# Swaps at a modelled antibody interface with an acyltransferase from *Flammeovirga pectinis*

Target, an acyltransferase from *Flammeovirga pectinis* (possibly one domain of it): MYISMFLKEEKQKFIGIGSIIVSREYISIGKGTHVAEYTVIRDQDHLISDLNKFHTKPIIIKENVWICNKVSILKGTTINSNSILGAHAVVNKDIPANSLAVGIPVEIK

Starting design, an antibody Fv with each chain numbered sequentially: VH: QVQLQESGPGLVKPSETLSLTCAVSGHSVTSFALNGWIRQPPGRGLEWIGSIFNRFLTFTNPSLKSRATISVDTSKNQFSLKLNSVTAADTAVYYCARTYVDNFLFLYWGQGTLVTVSS VL: DIQLTQSPSFLSASVGDRVTIICRASQGIIDELAWYQQKPGKAPKLLIYAADRLQSGVPSRFSGSGSGTEFTLTISSLQPEDFATYYCQQGLDVSATFGQGTKVEIK

Computed backbone of the complex, before any changes:
Amino acid sequence: MYISMFLKEEKQKFIGIGSIIVSREYISIGKGTHVAEYTVIRDQDHLISDLNKFHTKPIIIKENVWICNKVSILKGTTINSNSILGAHAVVNKDIPANSLAVGIPVEIK
Amino acid sequence: QVQLQESGPGLVKPSETLSLTCAVSGHSVTSFALNGWIRQPPGRGLEWIGSIFNRFLTFTNPSLKSRATISVDTSKNQFSLKLNSVTAADTAVYYCARTYVDNFLFLYWGQGTLVTVSS
Amino acid sequence: DIQLTQSPSFLSASVGDRVTIICRASQGIIDELAWYQQKPGKAPKLLIYAADRLQSGVPSRFSGSGSGTEFTLTISSLQPEDFATYYCQQGLDVSATFGQGTKVEIK
Repeated sequence: MYISMFLKEEKQKFIGIGSIIVSREYISIGKGTHVAEYTVIRDQDHLISDLNKFHTKPIIIKENVWICNKVSILKGTTINSNSILGAHAVVNKDIPANSLAVGIPVEIK
Repeated sequence: QVQLQESGPGLVKPSETLSLTCAVSGHSVTSFALNGWIRQPPGRGLEWIGSIFNRFLTFTNPSLKSRATISVDTSKNQFSLKLNSVTAADTAVYYCARTYVDNFLFLYWGQGTLVTVSS
Repeated sequence: DIQLTQSPSFLSASVGDRVTIICRASQGIIDELAWYQQKPGKAPKLLIYAADRLQSGVPSRFSGSGSGTEFTLTISSLQPEDFATYYCQQGLDVSATFGQGTKVEIK
């Protein structure tokens, strides 16, 4: 009763073992989102013209996103609510809500 | 411990609708996993019918897409299969199954239920 | 659509033998392959996931290897309880695909 109602009121995000989040500008992960093991989320790349410098763009991961294992989420992407990122996917573009994205790089299925 | 149990009629007449339900215990039916149906005709291999994520995102074997519907009942923590217009070729053991959270590999399986399509 | 082909389809072996089963995918699936054991009248049981990871409670005589398009299940010393049908499944795409099965019989 109380425990059940308490758990239903608050959803937490989960980040699995070996996952790496490297933020130089801004990364947000919405509530209820699940990041499975060994996923990499990075909001930057090195500048090709100067490897001591970075180009950054925010990553926005919204609510209730299912991110499977060994996914790479690249800078400047928005992953909208209730979407699924399949294992080993490389996310190089925005993902619509309620959709499945798989592959290297991702295609929306 | 996640457990799955199929239920439904074991005998269905040709041209009618096969209807099966899978009760999920140990996890919410809407938690991060695919809930799926796989069938096995007698003496034959495994054929994936379809899967559902949560209540709304379904994926169906193209060969069955026009006939198969998968749905979720969150209040009973169950998911279901309806297969329309059955023939003798639909006679099989029907399994419900559920992936783990990491990928699309089926970890949890029900015991299976034989459905015979016969007059 | 990813197709899986197992070889051999049928295998006769003795207790103590080393058994090898191959699964080939029509396109690369990285390491997203599982192996299942199925005994008559029972549901498939997961043995190996991620190509080479042993599922909890599975005997160490079972092992998996491979990546990309070719995968192998090995039973290092066949036991009486290992006579069953073995299936591979790819888990990279949501459209689950199973191999046609390999039946392992005694003698």

Every structure and outcome below was computed, not measured, and any predicted effect on binding may be mistaken.

## Heavy CDR-H2 and CDR-H3 around Trp66 and Glu37

The first round took the starting design as the parent and combined two heavy-chain swaps, F53W in CDR-H2 and F104D in CDR-H3. The pair was disfavored by the calculation. In the parent, heavy Phe53 lay against target Trp66 and Ile84, and heavy Phe104 against Trp66, Ile84 and Gly86. Neither replacement was placed reliably by the model. Putting a charged Asp where an aromatic ring had met a largely nonpolar patch probably hurt, but the share owed to each swap is unknown. The parent stayed as it was.

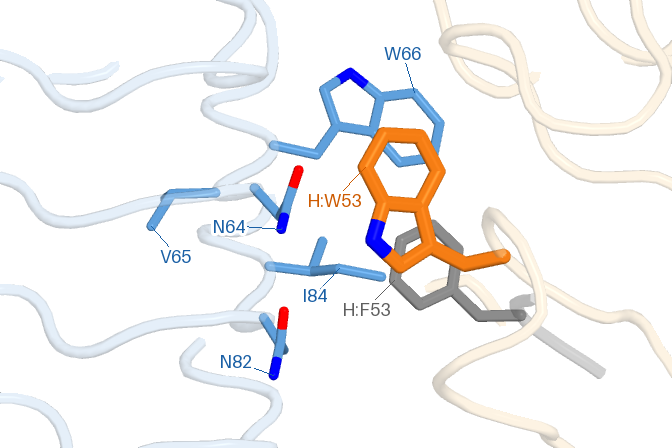
Heavy F53W, with the old side chain in gray, the new one in orange and target residues including Trp66 and Ile84 in blue. Dashes in these pictures mark polar contacts in a single prediction; the text goes by what most predictions agree on, which may be fewer bonds.

The next round paired heavy N103F, in CDR-H3, with light V94L, in CDR-L3. Together they were predicted to be damaging, and neither was kept. Heavy Asn103 had made only faint contact with target Trp66, Cys68, Asn69 and Ala87, while light Val94 had rested on Leu100. Both new side chains lacked a dependable position in the model, so the contacts offer no firm explanation.

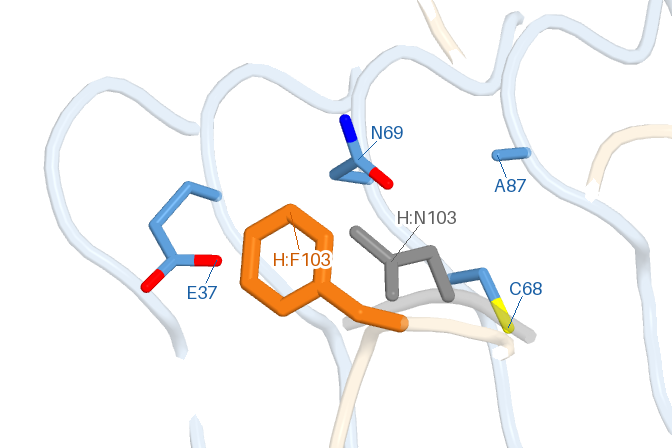
Heavy N103F, shown with target Glu37, Cys68, Asn69 and Ala87.

Heavy D102S, also in CDR-H3, was tried alone. It was strongly favored by the calculation and became part of the parent. Heavy Asp102 had sat near target Glu37, a residue of the same charge, while its backbone hydrogen-bonded with the backbone of Asn69. Heavy Ser102 kept that backbone link and its packing against Asn69, and added a hydrogen bond to Glu37. Removing the repulsion between two negative charges is the likely reason. Elsewhere, heavy Phe32 lost its contact with Gly32.

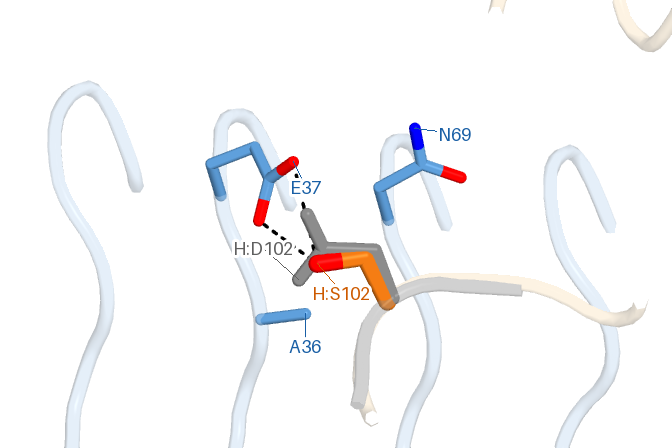
Heavy D102S, shown with target Ala36, Glu37 and Asn69.

## Heavy CDR-H3 and light CDR-L1

From this new parent, heavy V101L in CDR-H3 was combined with light E32S in CDR-L1. The calculation disfavored the pair, and the parent was retained. Heavy Val101 had packed against target His34 and Trp66; Leu101 kept only the His34 packing, though its backbone still hydrogen-bonded to Trp66. Light Glu32 had packed on Ala87 and His88 and hydrogen-bonded to His88, whereas Ser32 made only slight contact with both. The shorter light side chain may have given up useful reach, but the round cannot separate the two effects.

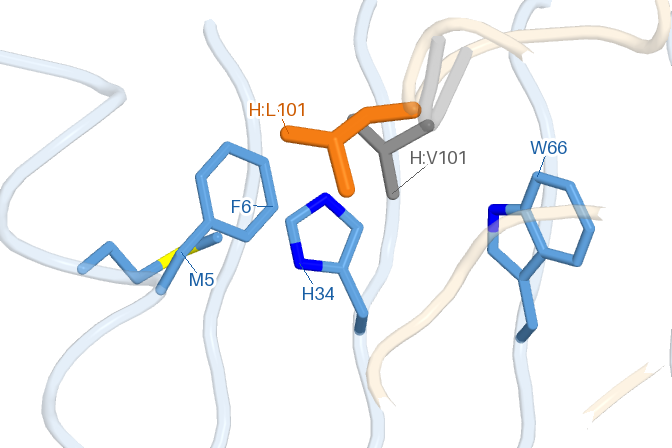
Heavy V101L, shown with target residues including His34 and Trp66.

Heavy F104T in CDR-H3 was then paired with light I30D in CDR-L1. This combination was predicted to be severely damaging and was dropped. Heavy Phe104 now touched target Trp66, Cys68, Ile84, Gly86 and Leu100, and light Ile30 packed on His88. The model gave neither replacement a trustworthy position. Losing a large aromatic side chain to a small polar one plausibly contributed, alongside an unknown share from the light-chain swap.

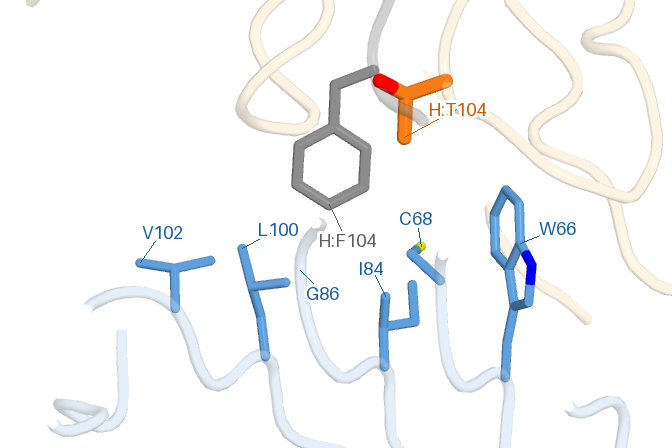
Heavy F104T, shown with target residues including Trp66, Ile84 and Leu100.

## Heavy CDR-H2 along Ile84 and Ser99

Heavy L57F, in CDR-H2, was made on its own. It was predicted to be tolerated, with no meaningful change, so Leu57 stayed. Both side chains packed on target Ile84, Asn98 and Ser99, which fits the flat result. The one recorded loss was distant from the swap itself: heavy Phe104 no longer packed on Leu100.

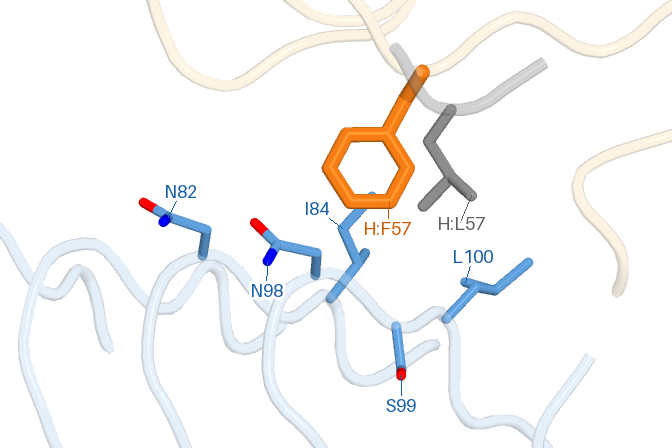
Heavy L57F, shown with target residues including Ile84, Asn98 and Ser99.

The same position was changed again in the following round, as L57M, together with Y100S in heavy CDR-H3. The pair was predicted to be advantageous, and both swaps entered the parent. Heavy Met57 retained the packing on target Ile84, Asn98 and Ser99. At position 100, Tyr and Ser alike made only marginal contact with Trp66. The listed contacts were therefore unchanged and do not explain the gain, nor do they show which swap produced it.

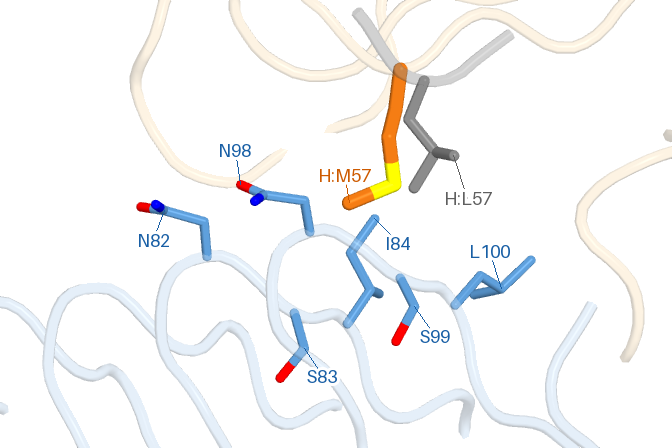
Heavy L57M, shown with target residues including Ile84, Asn98 and Ser99.

## Light CDR-L1, light CDR-L3 and heavy CDR-H1

Light D31S, in CDR-L1, was next. The calculation found it about neutral, and Asp31 was kept. Light Asp31 had formed a salt bridge with target Lys70 and a hydrogen bond to His88; Ser31, being uncharged, kept only the latter. Light Ile30 gained packing on Ile104, while light Leu92 lost its packing on His88. The salt bridge thus appears to add little in this model, perhaps because the surrounding contacts adjusted.

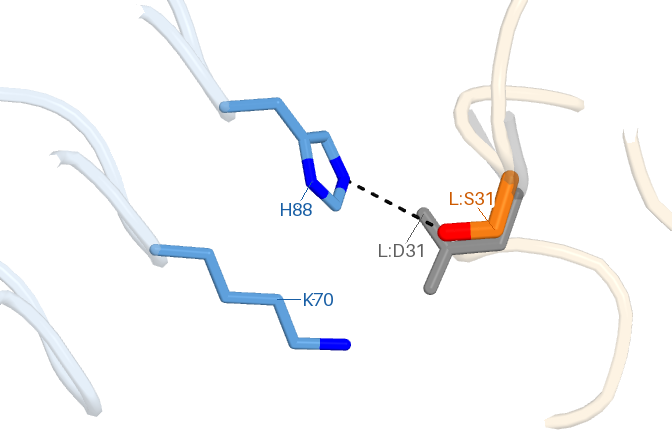
Light D31S, shown with target Lys70 and His88.

Two heavy-chain swaps followed, F32H in CDR-H1 and F106Y in CDR-H3. They were tolerated as a pair, without a clear gain, and the parent did not change. Heavy Phe32 had packed on target His34, Asn64, Val65 and Trp66. His32 gave up Val65 but hydrogen-bonded to the backbone of Gly32, a polar contact that may have offset the loss. Position 106 had no steady target contact with either residue. Heavy Phe59 gained packing on Ile84.

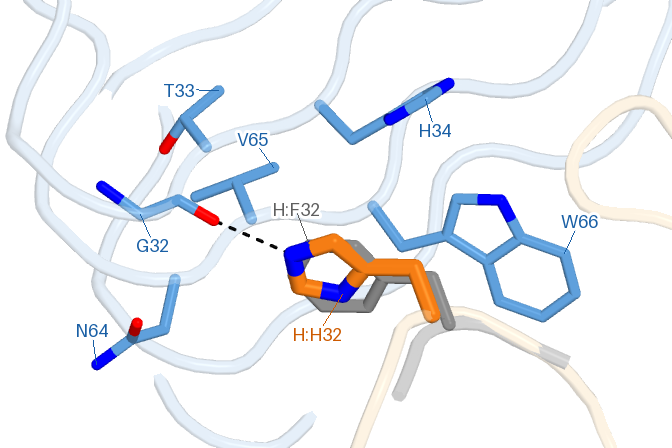
Heavy F32H, shown with target residues including Gly32, His34 and Trp66.

A light-chain pair came next: E32R in CDR-L1 and L92A in CDR-L3. Their combined effect was predicted to be near zero, and neither was carried forward. Light Glu32 had packed on target Ala87 and His88 and hydrogen-bonded to His88. Arg32 held the same packing and hydrogen-bonded to the backbone of Ala87 instead. Light Leu92 lost its packing on His88, with Ala92 only grazing Val102, while light Asp31 gained packing on His88. A long polar side chain at position 32 may preserve enough contact whatever its charge.

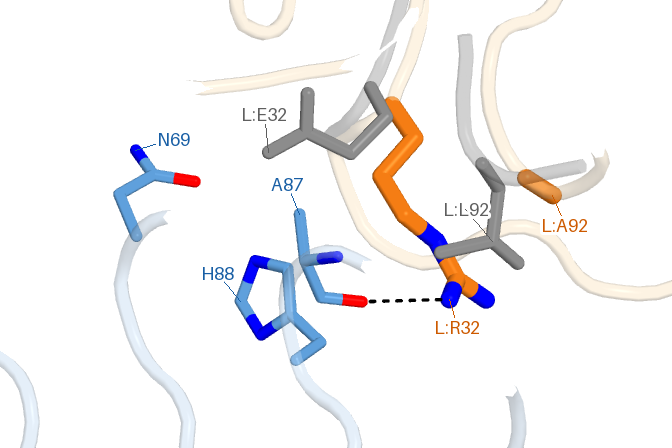
Light E32R and light L92A, shown with target Asn69, Ala87 and His88.

## Heavy CDR-H1 and CDR-H3 against His34 and Trp66

Heavy L34Y, in CDR-H1, was a single swap. It was strongly disfavored by the calculation, and Leu34 remained. Leu34 had packed on target Trp66; Tyr34 did so too and also reached Ile84. Contact increased while the prediction fell sharply, so the recorded contacts do not explain the result.

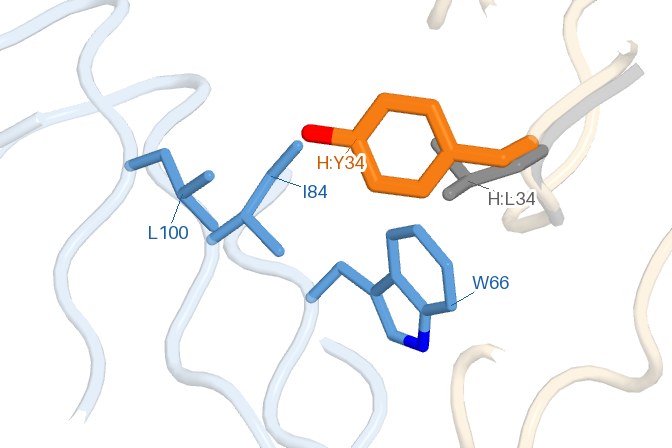
Heavy L34Y, shown with target Trp66, Ile84 and Leu100.

Heavy F32H returned in the next round, now joined by V101S in CDR-H3. This pairing was favored by the calculation, and both swaps joined the parent. Heavy His32 again hydrogen-bonded to the backbone of target Gly32 and packed on His34 and Trp66, without the former contacts to Asn64 and Val65. Heavy Val101 had packed on His34 and Trp66; Ser101 kept the His34 packing and added a hydrogen bond to that residue, while its backbone stayed bonded to Trp66. Heavy Phe59 gained Ile84, and light Leu92 lost His88. The small, polar Ser may suit His34, but V101S was never tested without F32H.

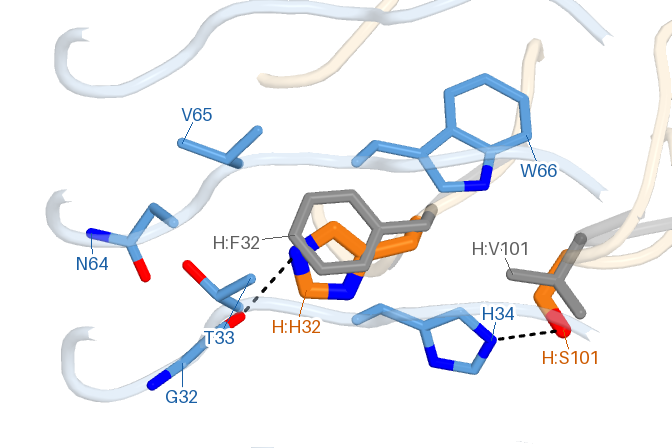
Heavy F32H and heavy V101S, shown with target residues including Gly32, His34 and Trp66.

## Light Ile30 and the heavy loops

Light I30T, in CDR-L1, was tested alone. It was predicted to be damaging, and Ile30 was kept. Both residues packed on target His88, so the contact list shows no difference. Thr is more polar than Ile, which may make the same packing less favorable.

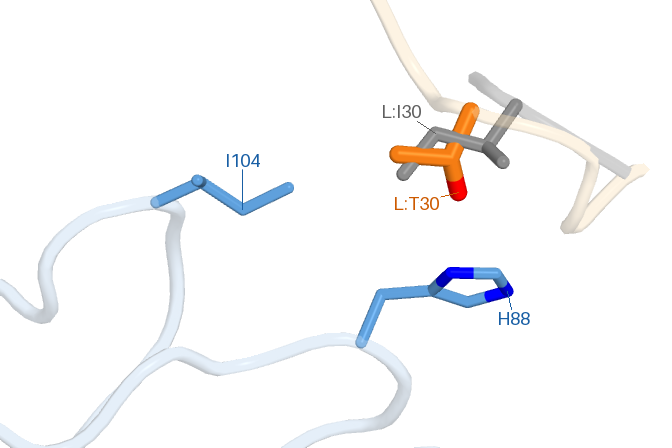
Light I30T, shown with target His88 and Ile104.

Heavy T30I in CDR-H1 and N103S in CDR-H3 were combined next. The calculation judged them tolerated, with little net effect, and the parent stood. Position 30 had no steady target contact before or after, and both Asn103 and Ser103 only skimmed Trp66, Cys68 and Asn69. New hydrogen bonds to Asn69, from the backbone of heavy Ser102 and from light Glu32, brought no clear predicted benefit.

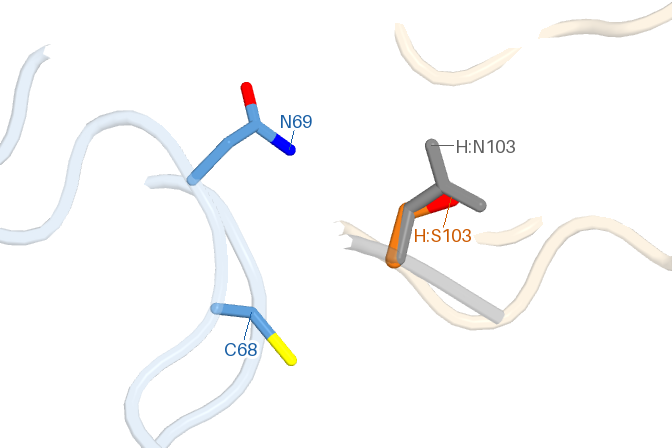
Heavy N103S, shown with target Cys68 and Asn69.

The next round swapped heavy F53V in CDR-H2 and F104L in CDR-H3. The pair was predicted to be highly damaging and was rejected. Val53 still packed on target Trp66 and Ile84, but Leu104 kept only Trp66, losing Cys68, Ile84, Gly86 and Leu100. Heavy Phe59 also lost Ile84. Contacts gained by heavy His32, light Ile30 and light Asp31 did not compensate. The smaller, nonaromatic Leu probably filled the patch less well, although F53V may have contributed.

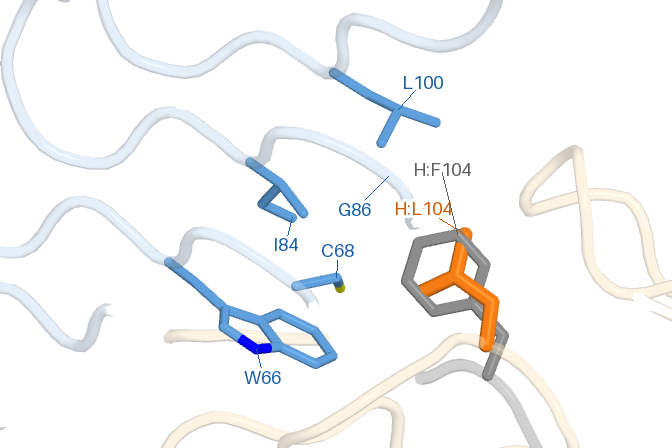
Heavy F104L, shown with target residues including Trp66, Ile84 and Leu100.

The overall best was therefore the parent carrying heavy F32H, L57M, Y100S, V101S and D102S, with an unchanged light chain. It was strongly favored over the starting design by the calculation.

Best design: VH: QVQLQESGPGLVKPSETLSLTCAVSGHSVTSHALNGWIRQPPGRGLEWIGSIFNRFMTFTNPSLKSRATISVDTSKNQFSLKLNSVTAADTAVYYCARTSSSNFLFLYWGQGTLVTVSS VL: DIQLTQSPSFLSASVGDRVTIICRASQGIIDELAWYQQKPGKAPKLLIYAADRLQSGVPSRFSGSGSGTEFTLTISSLQPEDFATYYCQQGLDVSATFGQGTKVEIK

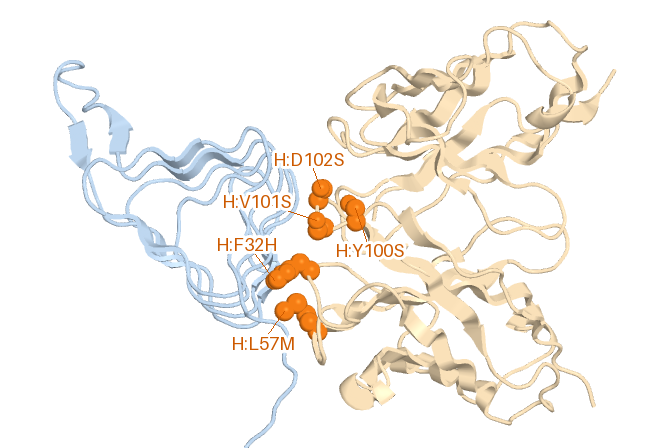
The whole complex, with the target in pale blue, the binder in pale orange and the side chains that differ from the start as orange spheres.

## What this target wants from a binder

The predictions favor a nonpolar heavy-chain core on target Trp66 and Ile84. Phe is the best choice seen at heavy 104: Asp, Thr and Leu all appeared in disfavored pairs. Phe53 belongs to the same core, but its swaps always accompanied changes at 104, so its own importance is unresolved. Leu is preferred to Tyr at heavy 34. Heavy 57 accepts Leu, Phe or Met, with any advantage of Met uncertain.

Near target Glu37, the clearest lesson is to avoid a negative charge at heavy 102 and use a small polar residue such as Ser. Ser at heavy 101 and His at heavy 32 are favored together, facing His34 and Gly32, though His32 brought no clear gain when paired with F106Y.

On the light chain, the predictions favor keeping Ile at position 30, against His88. Position 31 tolerates losing its charge, and position 32 seems to accept a long polar side chain of either charge, while the short Ser was seen only in a disfavored pair. Bulk at heavy 103 is a doubtful choice, since Phe there was tested only alongside light V94L.